Scientist: One arginine on a helix of our target, a Burkholderiales lysozyme, is ringed by side chains from the starting nanobody.

The target sequence: MGGGTLAHTGPCTPEELRTPVTTTQVNAQLATRVRRAEVAVRRHVSGRQLTQLQFDELVSYAYNTGNTGALAVFRSANQSDDAGVVSHMNQRVWIHPRDDNGRRLAPVRSNGLVNRRRLESAPFQPQQRAQ

The starting binder: QVKLEESGGGLVQAGGSLRLSCAASGSISSIDVVGWFRQAPGKEREFVADIFVDDGVTYYADSVKGRFTIYRDNYKNTVYLQMNSLKPEDTAVYYCNAFSAVRRRHYWGQGTQVTVSS

The predicted pose of the binder on its target:
């Protein structure tokens, strides 16, 4: 079974020649990771109701940062402190590159993370009033 | 009803180790995740670690990574927290917690005291 791989810049060497099963295995792993983020959101933000969009974006955030990386956001959301949710999300826009010896370099602001946090925080921004 | 019974707390010197146990019983089939929170006097309860029942994936608070290990014995329905390199700031009441997403419910143990002396 010829499961083609494009080993371009990715180090992936998929010897998984069962292409439909391999795709299914990858999708199942992604679904399981999303499921854990969903459980974490429900577990840690149980003291208020969330809109569906608020829930979805908290899940997106937790998936990206890891469940423990999201704890500060979860706490603010649970306290109905939506400004705190926005603030904490927007603080996580930095990457910490390392040199060839594993030493940390100065942090760099990631435009990709800035854009992602803007989308994830949008449901927690103050709604505009009608009129 | 879900019942959680903690044990294994006590007094230990800094740098020492303890293992906490949380035995779960009752209607546990819907539990998604079991873990530990802790509360020091005058502080809010804080997350320590948890383990997902279906796949065994674990999560740790930054303050305990590398020092604490959570694991589960499926046959005993028991979750353990191995705590190494203990520090005075680890002093707290440790609570076992189980959560069911389908029931939207937390279940709490009564807590076990951990005291780390300098």
């Amino acid at each position: 079974m010829g499961g083609g791989t494009l080993a371009h810049t990715g180090p992936c060497t998929p010897e998984e020649l069962r292409t439909p099963v391999t795709t299914t295995q990858v999708n199942a792993q992604l679904a399981t990771r999303v499921r854990r983020a969903e459980v974490a959101v429900r577990r840690h933000v149980s003291g208020r109701q969330l809109t569906q969009l608020q829930f979805d974006e908290l899940v997106s955030y937790a998936y990206n940062t890891g469940n423990t990386g999201a704890l500060a956001v979860f706490r603010s959301a649970n306290q109905s402190d939506d400004a705190g949710v926005v603030s904490h999300m927007n603080q996580r826009v930095w990457i910490h590159p390392r040199d060839d010896n594993g030493r940390r370099l100065a942090p760099v602001r990631s435009n990709g993370l800035v854009n992602r946090r803007r989308l994830e925080s949008a449901p927690f921004q103050p709604q505009q009033r009608a009129q | 009803q879900v019942k959680l019974e903690e044990s294994g707390g006590g007094l230990v010197q800094a740098g020492g180790s303890l293992r906490l146990s949380c035995a779960a019983s009752g209607s546990i089939s819907s539990i998604d995740v079991v873990g530990w929170f802790r509360q020091a006097p005058g502080k809010e309860r804080e997350f320590v670690a948890d383990i997902f029942v279906d796949d065994g994936v674990t999560y740790y608070a930054d303050s305990v990574k590398g020092r604490f290990t959570i694991y589960r014995d499926n046959y005993k329905n028991t979750v353990y927290l191995q705590m190494n390199s203990l520090k005075p700031e680890d002093t707290a009441v440790y609570y076992c917690n189980a959560f069911s997403a389908v029931r939207r419910r937390h279940y709490w143990g009564q807590g076990t005291q951990v005291t780390v002396s300098s």

What surrounds that arginine?

Colleague: That is target Arg43, numbering each chain sequentially rather than by an antibody scheme. The binder's Asp50 pairs with its charge, Asn97 hydrogen-bonds to it, and Phe99 lies against it. Target Arg35, Arg36 and Arg42 are nearby. All structures and outcomes here are computed predictions, not assay results.

Scientist: Binder Asp55 forms a salt bridge with target Arg36, and binder Val57 rests against the same arginine. Do D55G and V57I tend to improve or spoil binding?

Colleague: They are predicted to spoil it badly, leaving no reliable pose. Glycine cannot supply the lost negative charge, a plausible cause, though the larger isoleucine may contribute.

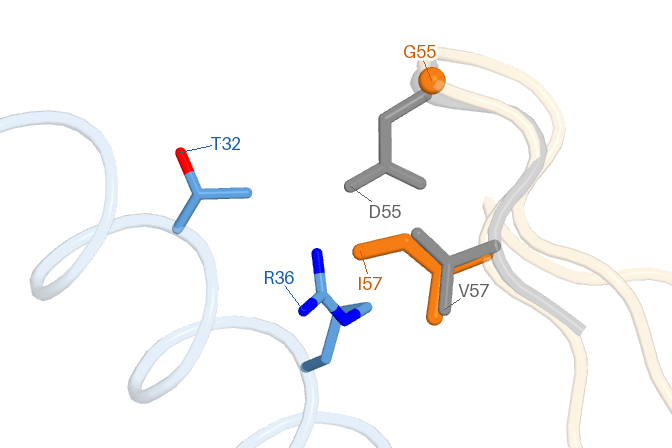
D55G and V57I on the earlier pose near target Thr32 and Arg36, with old side chains gray, new ones orange and target residues blue. In every panel, a dashed line is a polar contact in that particular model; the text goes by what most predictions agree on, which may be fewer bonds.

Scientist: Binder Ser30 and Val102 make no lasting contact, while Ala101 grazes target Val39 and Arg42. How would S30G, A101V and V102R change the interaction?

Colleague: They would greatly weaken it in the model, and no clear placement emerges. Those sparse contacts don't explain why.

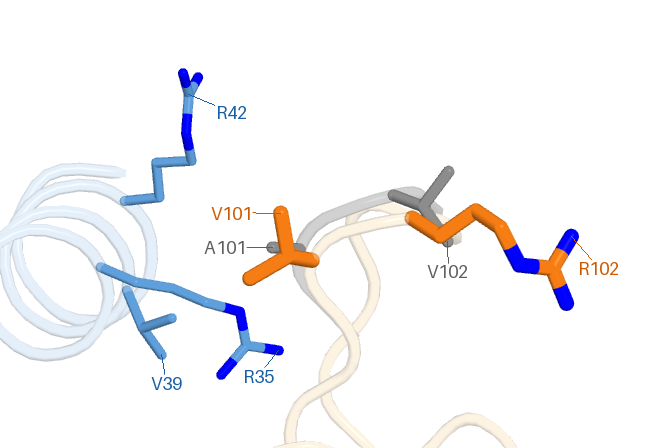
A101V and V102R near target Arg35, Val39 and Arg42.

Scientist: Binder Asp32 pairs with target Arg35 and touches Val39, while binder Phe52 lies against target Arg36 and Val39. Is complex formation favoured or disfavoured by D32E and F52Y?

Colleague: Favoured, by prediction, making this the best design so far. Those contacts survive, and Tyr52 adds hydrogen bonds to target Asn67 and the Arg36 backbone. Adding a hydroxyl while keeping the ring may help, as may glutamate's longer reach.

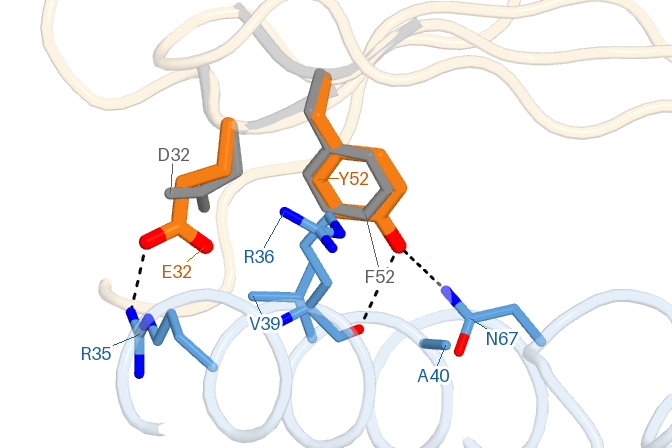
F52Y and D32E with target Arg35, Arg36, Val39, Ala40 and Asn67.

Scientist: In that design, Gly35 brushes target Arg43 and Asp55 pairs with target Arg36. Would moving to the G35I, D55T variant improve our hit?

Colleague: No, it is a large predicted setback, without a dependable pose. Threonine lacks the charge, and isoleucine may crowd target Arg43; either could be responsible.

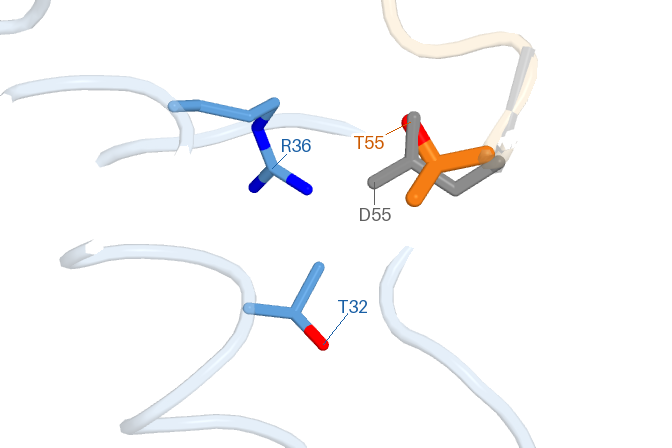
D55T on the earlier pose, beside target Thr32 and Arg36.

Scientist: Besides Gly35's light contact, binder Asp50 bridges to target Arg43, and Phe99 covers target Val39, Arg42 and Arg43. What's the likely effect of G35R, D50I and F99M?

Colleague: A predicted loss in binding. The nanobody docks differently: its new Arg35 hydrogen-bonds to target Thr23 and the Val21 backbone, its Ile50 meets target Val21, and its Met99 meets target Thr23 and Val26. Losing an acid and a ring while adding positive charge probably makes the old site unwelcoming.

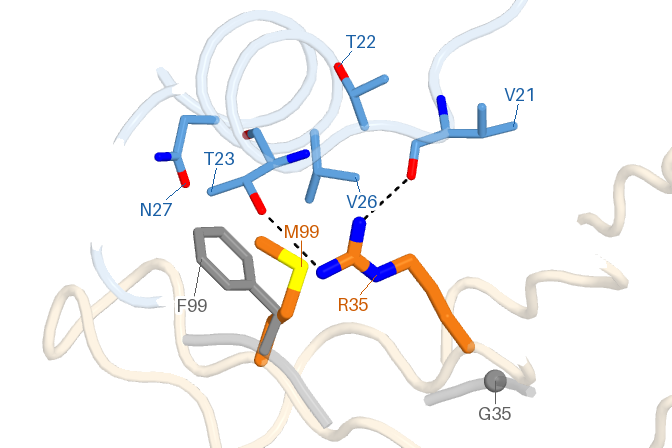
F99M and G35R near target Val21, Thr22, Thr23, Val26 and Asn27, with the old binder overlaid on the variant's pose.

Scientist: Binder Glu32 contacts target Arg35 and Val39, Tyr52 contacts target Arg36, Val39 and Asn67, and Val57 leans on target Arg36. Do E32D, Y52F and V57N improve or spoil binding?

Colleague: They spoil predicted binding severely, and the pose becomes uncertain. This is simply the starting sequence with V57N, which suggests polar asparagine is a poor substitute for valine there, on top of undoing the earlier gain.

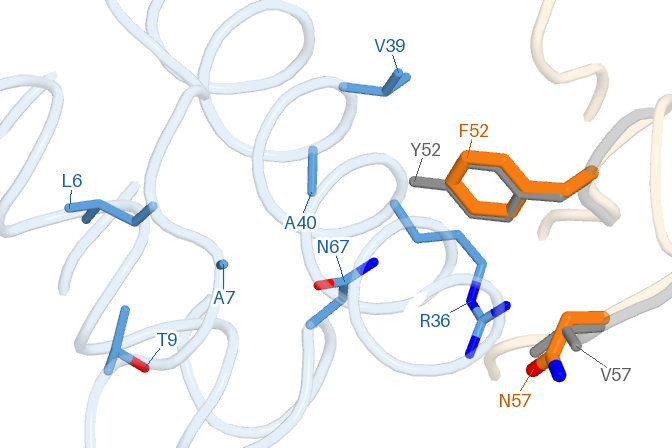
Y52F and V57N with target Leu6, Ala7, Thr9, Arg36, Val39, Ala40 and Asn67.

Scientist: Binder Tyr59 hydrogen-bonds to target Arg36 and touches Asn67. Binder Val34 skims target Arg43, and Val102 has no regular partner. How would V34I, Y59E and V102K change the interaction?

Colleague: They are expected to strengthen it, and all three carry forward. Glu59 touches and hydrogen-bonds to target Asn67, while Ile34 and Lys102 stay peripheral. Binder Asp50 loses its packing on target Arg43 but keeps the salt bridge, and binder Arg104 nears the like-charged target Arg42. An extra acid may suit this positive surface, though the step doesn't isolate it.

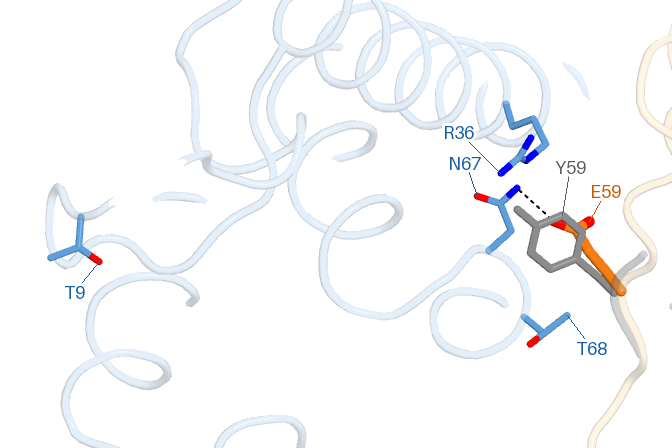
Y59E with target Thr9, Arg36, Asn67 and Thr68.

Scientist: Now binder Ile34 just reaches target Arg43, Ala101 grazes target Arg35 and Val39, and Lys102 holds nothing steadily. Would I34V, A101V and K102R improve our hit?

Colleague: No, the modelled change is lateral, so it isn't kept. Binder Val101 gains packing on target Val39 while binder Phe99 loses it, perhaps an even trade. Since Val101 and Arg102 are tolerated here, their earlier failure may reflect S30G or the different background.

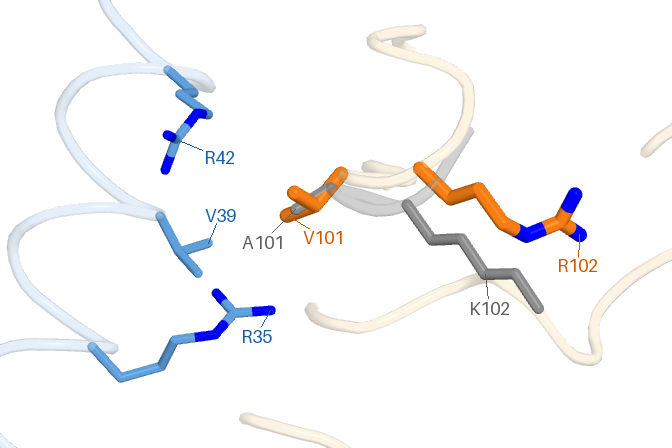
A101V and K102R near target Arg35, Val39 and Arg42.

Scientist: Binder Val33 sits against target Arg43, and Asp55 still pairs with target Arg36. Do V33T and D55N favour or disfavour the complex?

Colleague: They strongly disfavour it in the prediction, with no convincing pose. Both swaps roughly preserve shape, which points to chemistry: a lost charge, a more polar packing surface, or both.

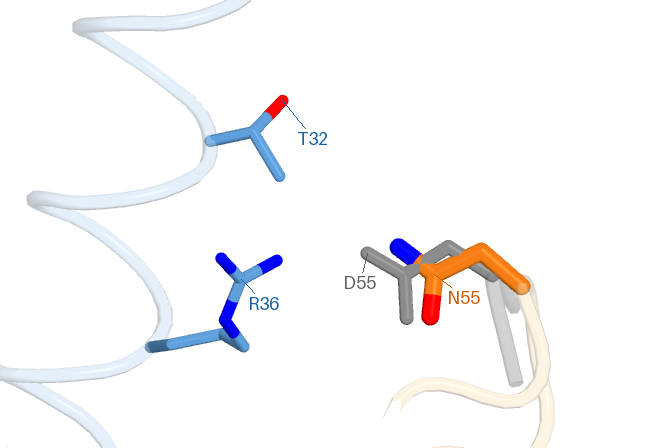
D55N on the earlier pose, beside target Thr32 and Arg36.

Scientist: Binder Val33 and Asn97 meet target Arg43, by packing and hydrogen bonding respectively, and Val57 touches target Arg36. What's the likely effect of V33A, V57K and N97V?

Colleague: A large computed loss in binding, and no settled placement. Alanine offers less surface, valine's side chain cannot hydrogen-bond, and lysine may repel target Arg36. Any of these could matter.

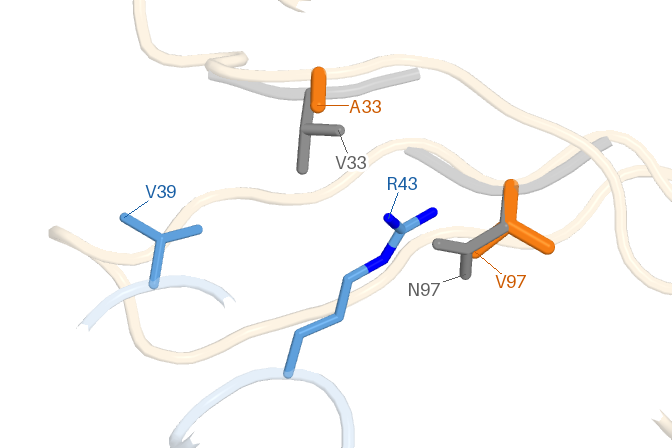
V33A and N97V on the earlier pose, near target Val39 and Arg43.

Scientist: Binder Glu59 bonds to target Asn67, Phe99 spans target Val39, Arg42 and Arg43, and His106 touches target Arg43 and hydrogen-bonds to its backbone. Do E59Y, F99W and H106R tend to improve or spoil binding?

Colleague: They are predicted to spoil it greatly, and no pose is trustworthy. The binder becomes more positive against a positive site, and tryptophan may be too bulky.

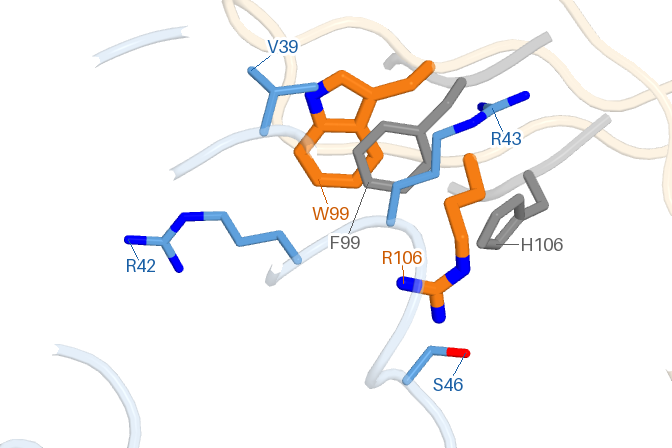
F99W and H106R with target Val39, Arg42, Arg43 and Ser46.

Scientist: How would D50Q and F99K change the interaction? They replace the binder's acid paired with target Arg43 and the ring lying across it.

Colleague: They would sharply weaken it, according to the model, leaving the pose unresolved. The target arginine would lose its countercharge and gain a positive neighbour, probably making it costly to bury.

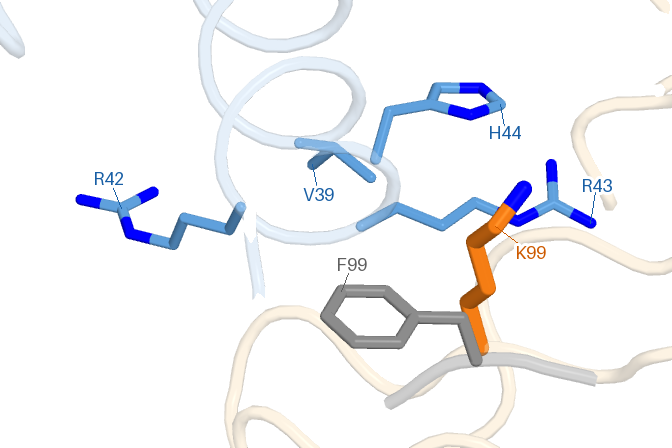
F99K on the earlier pose, near target Val39, Arg42, Arg43 and His44.

Scientist: Binder Asp55 pairs with target Arg36, Phe99 covers the patch around target Val39, and Arg104 sits near target Arg42. Is the complex favoured or disfavoured by D55K, F99D and R104K?

Colleague: Heavily disfavoured in the prediction, with no reliable docking. Charge reversal opposite target Arg36 likely hurts. Also, even among arginines, aspartate may not replace a ring's broad nonpolar surface.

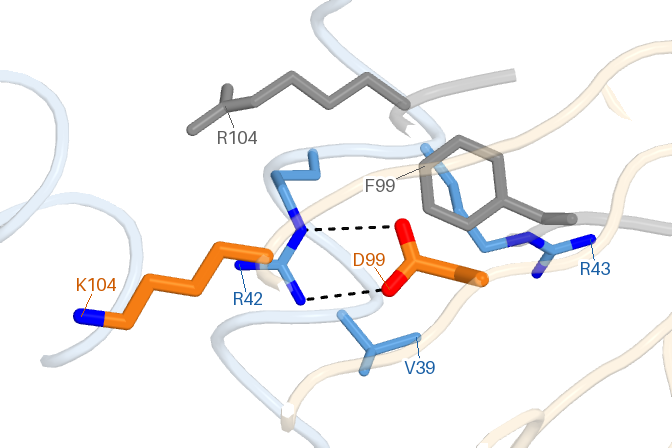
F99D and R104K with target Val39, Arg42 and Arg43.

Scientist: Binder Tyr52 lies on target Arg36 and Val39 and, like Glu59, hydrogen-bonds to target Asn67. Binder Asn97 bonds to target Arg43. Would Y52D, E59Q and N97D improve our hit?

Colleague: No, a major setback is predicted. Asp97 gains a salt bridge with target Arg43, but Asp52 hardly reaches target Arg35 and Arg36, and Gln59 rests on target Thr68. Losing the ring and the bonds to Asn67 seems to outweigh the new pairing.

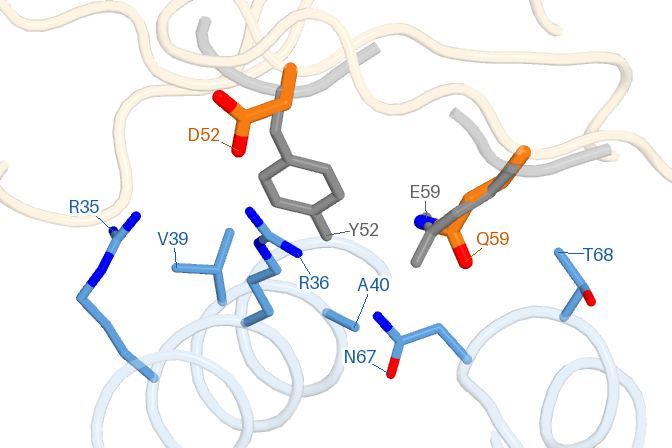
Y52D and E59Q with target Arg35, Arg36, Val39, Ala40, Asn67 and Thr68.

Scientist: Binder Arg105 has no stable contact, while His106 touches target Arg43 and bonds to its backbone. What's the likely effect of R105Q and H106N?

Colleague: A predicted gain in binding, so both are kept. Asn106 retains the backbone bond, binder Asp50 regains packing on target Arg43, and binder Asp54 forms a salt bridge with target Arg36. However, Tyr52 lets go of target Val39 and Asn67, and Val57 leaves target Arg36. Reduced positive charge may help, but neither swap is tested alone.

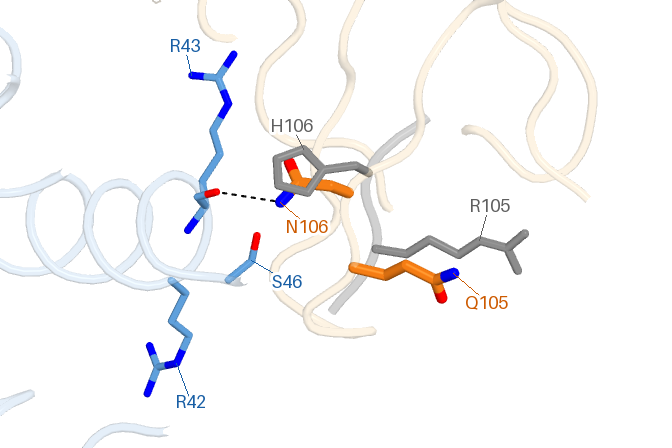
H106N and R105Q near target Arg42, Arg43 and Ser46.

Scientist: So binder Asp50 pairs with target Arg43 while Asn106 holds its backbone. Do D50Y and N106G improve or spoil binding?

Colleague: They spoil modelled binding badly, and no credible pose remains. Neither new side chain can reproduce the old interaction, and tyrosine may also crowd the arginine.

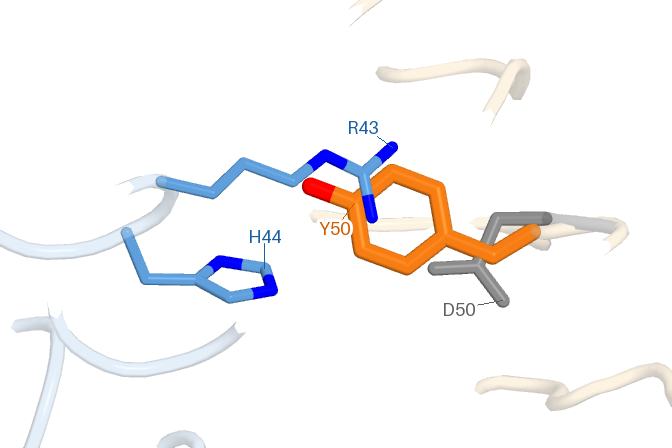
D50Y on the earlier pose, beside target Arg43 and His44.

Scientist: Which design is best overall?

Colleague: The one carrying D32E, V34I, F52Y, Y59E, V102K, R105Q and H106N. It is predicted to bind far better than the start, with a confidently modelled interface.

Its sequence: QVKLEESGGGLVQAGGSLRLSCAASGSISSIEVIGWFRQAPGKEREFVADIYVDDGVTEYADSVKGRFTIYRDNYKNTVYLQMNSLKPEDTAVYYCNAFSAKRRQNYWGQGTQVTVSS

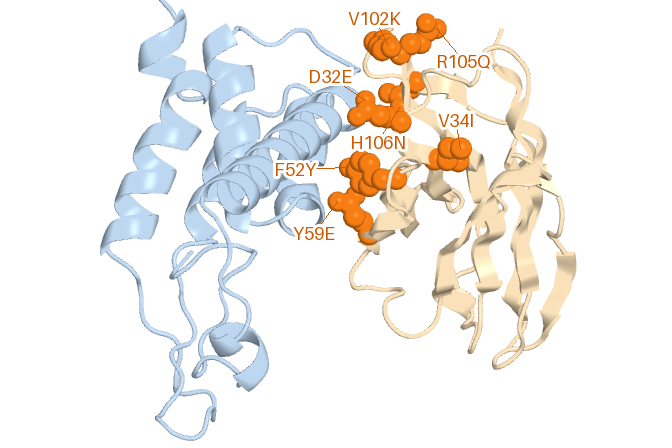
The whole final complex, with the target pale blue, the binder pale orange and side chains that differ from the start as orange spheres.

Scientist: What does this target want from a binder?

Colleague: The predictions favour acids facing its arginines: binder Glu32 at target Arg35, Asp54 and Asp55 at target Arg36, and Asp50 at target Arg43. They also favour rings, with binder Tyr52 on target Arg36, Phe99 across target Val39, Arg42 and Arg43, and framework Phe37 and Phe47 on target His44. Around target Arg43, binder Val33 adds nonpolar packing while Asn97 and Asn106 supply hydrogen bonds, as Glu59 does to target Asn67.

They argue against removing the binder's acids at 50 and 55, giving up the ring at 52, replacing Phe99 or the valines at 33 and 57, or adding positive charge directly against target Arg36 or Arg43. Because the swaps come in groups, that overall pattern is firmer than the verdict on any single position.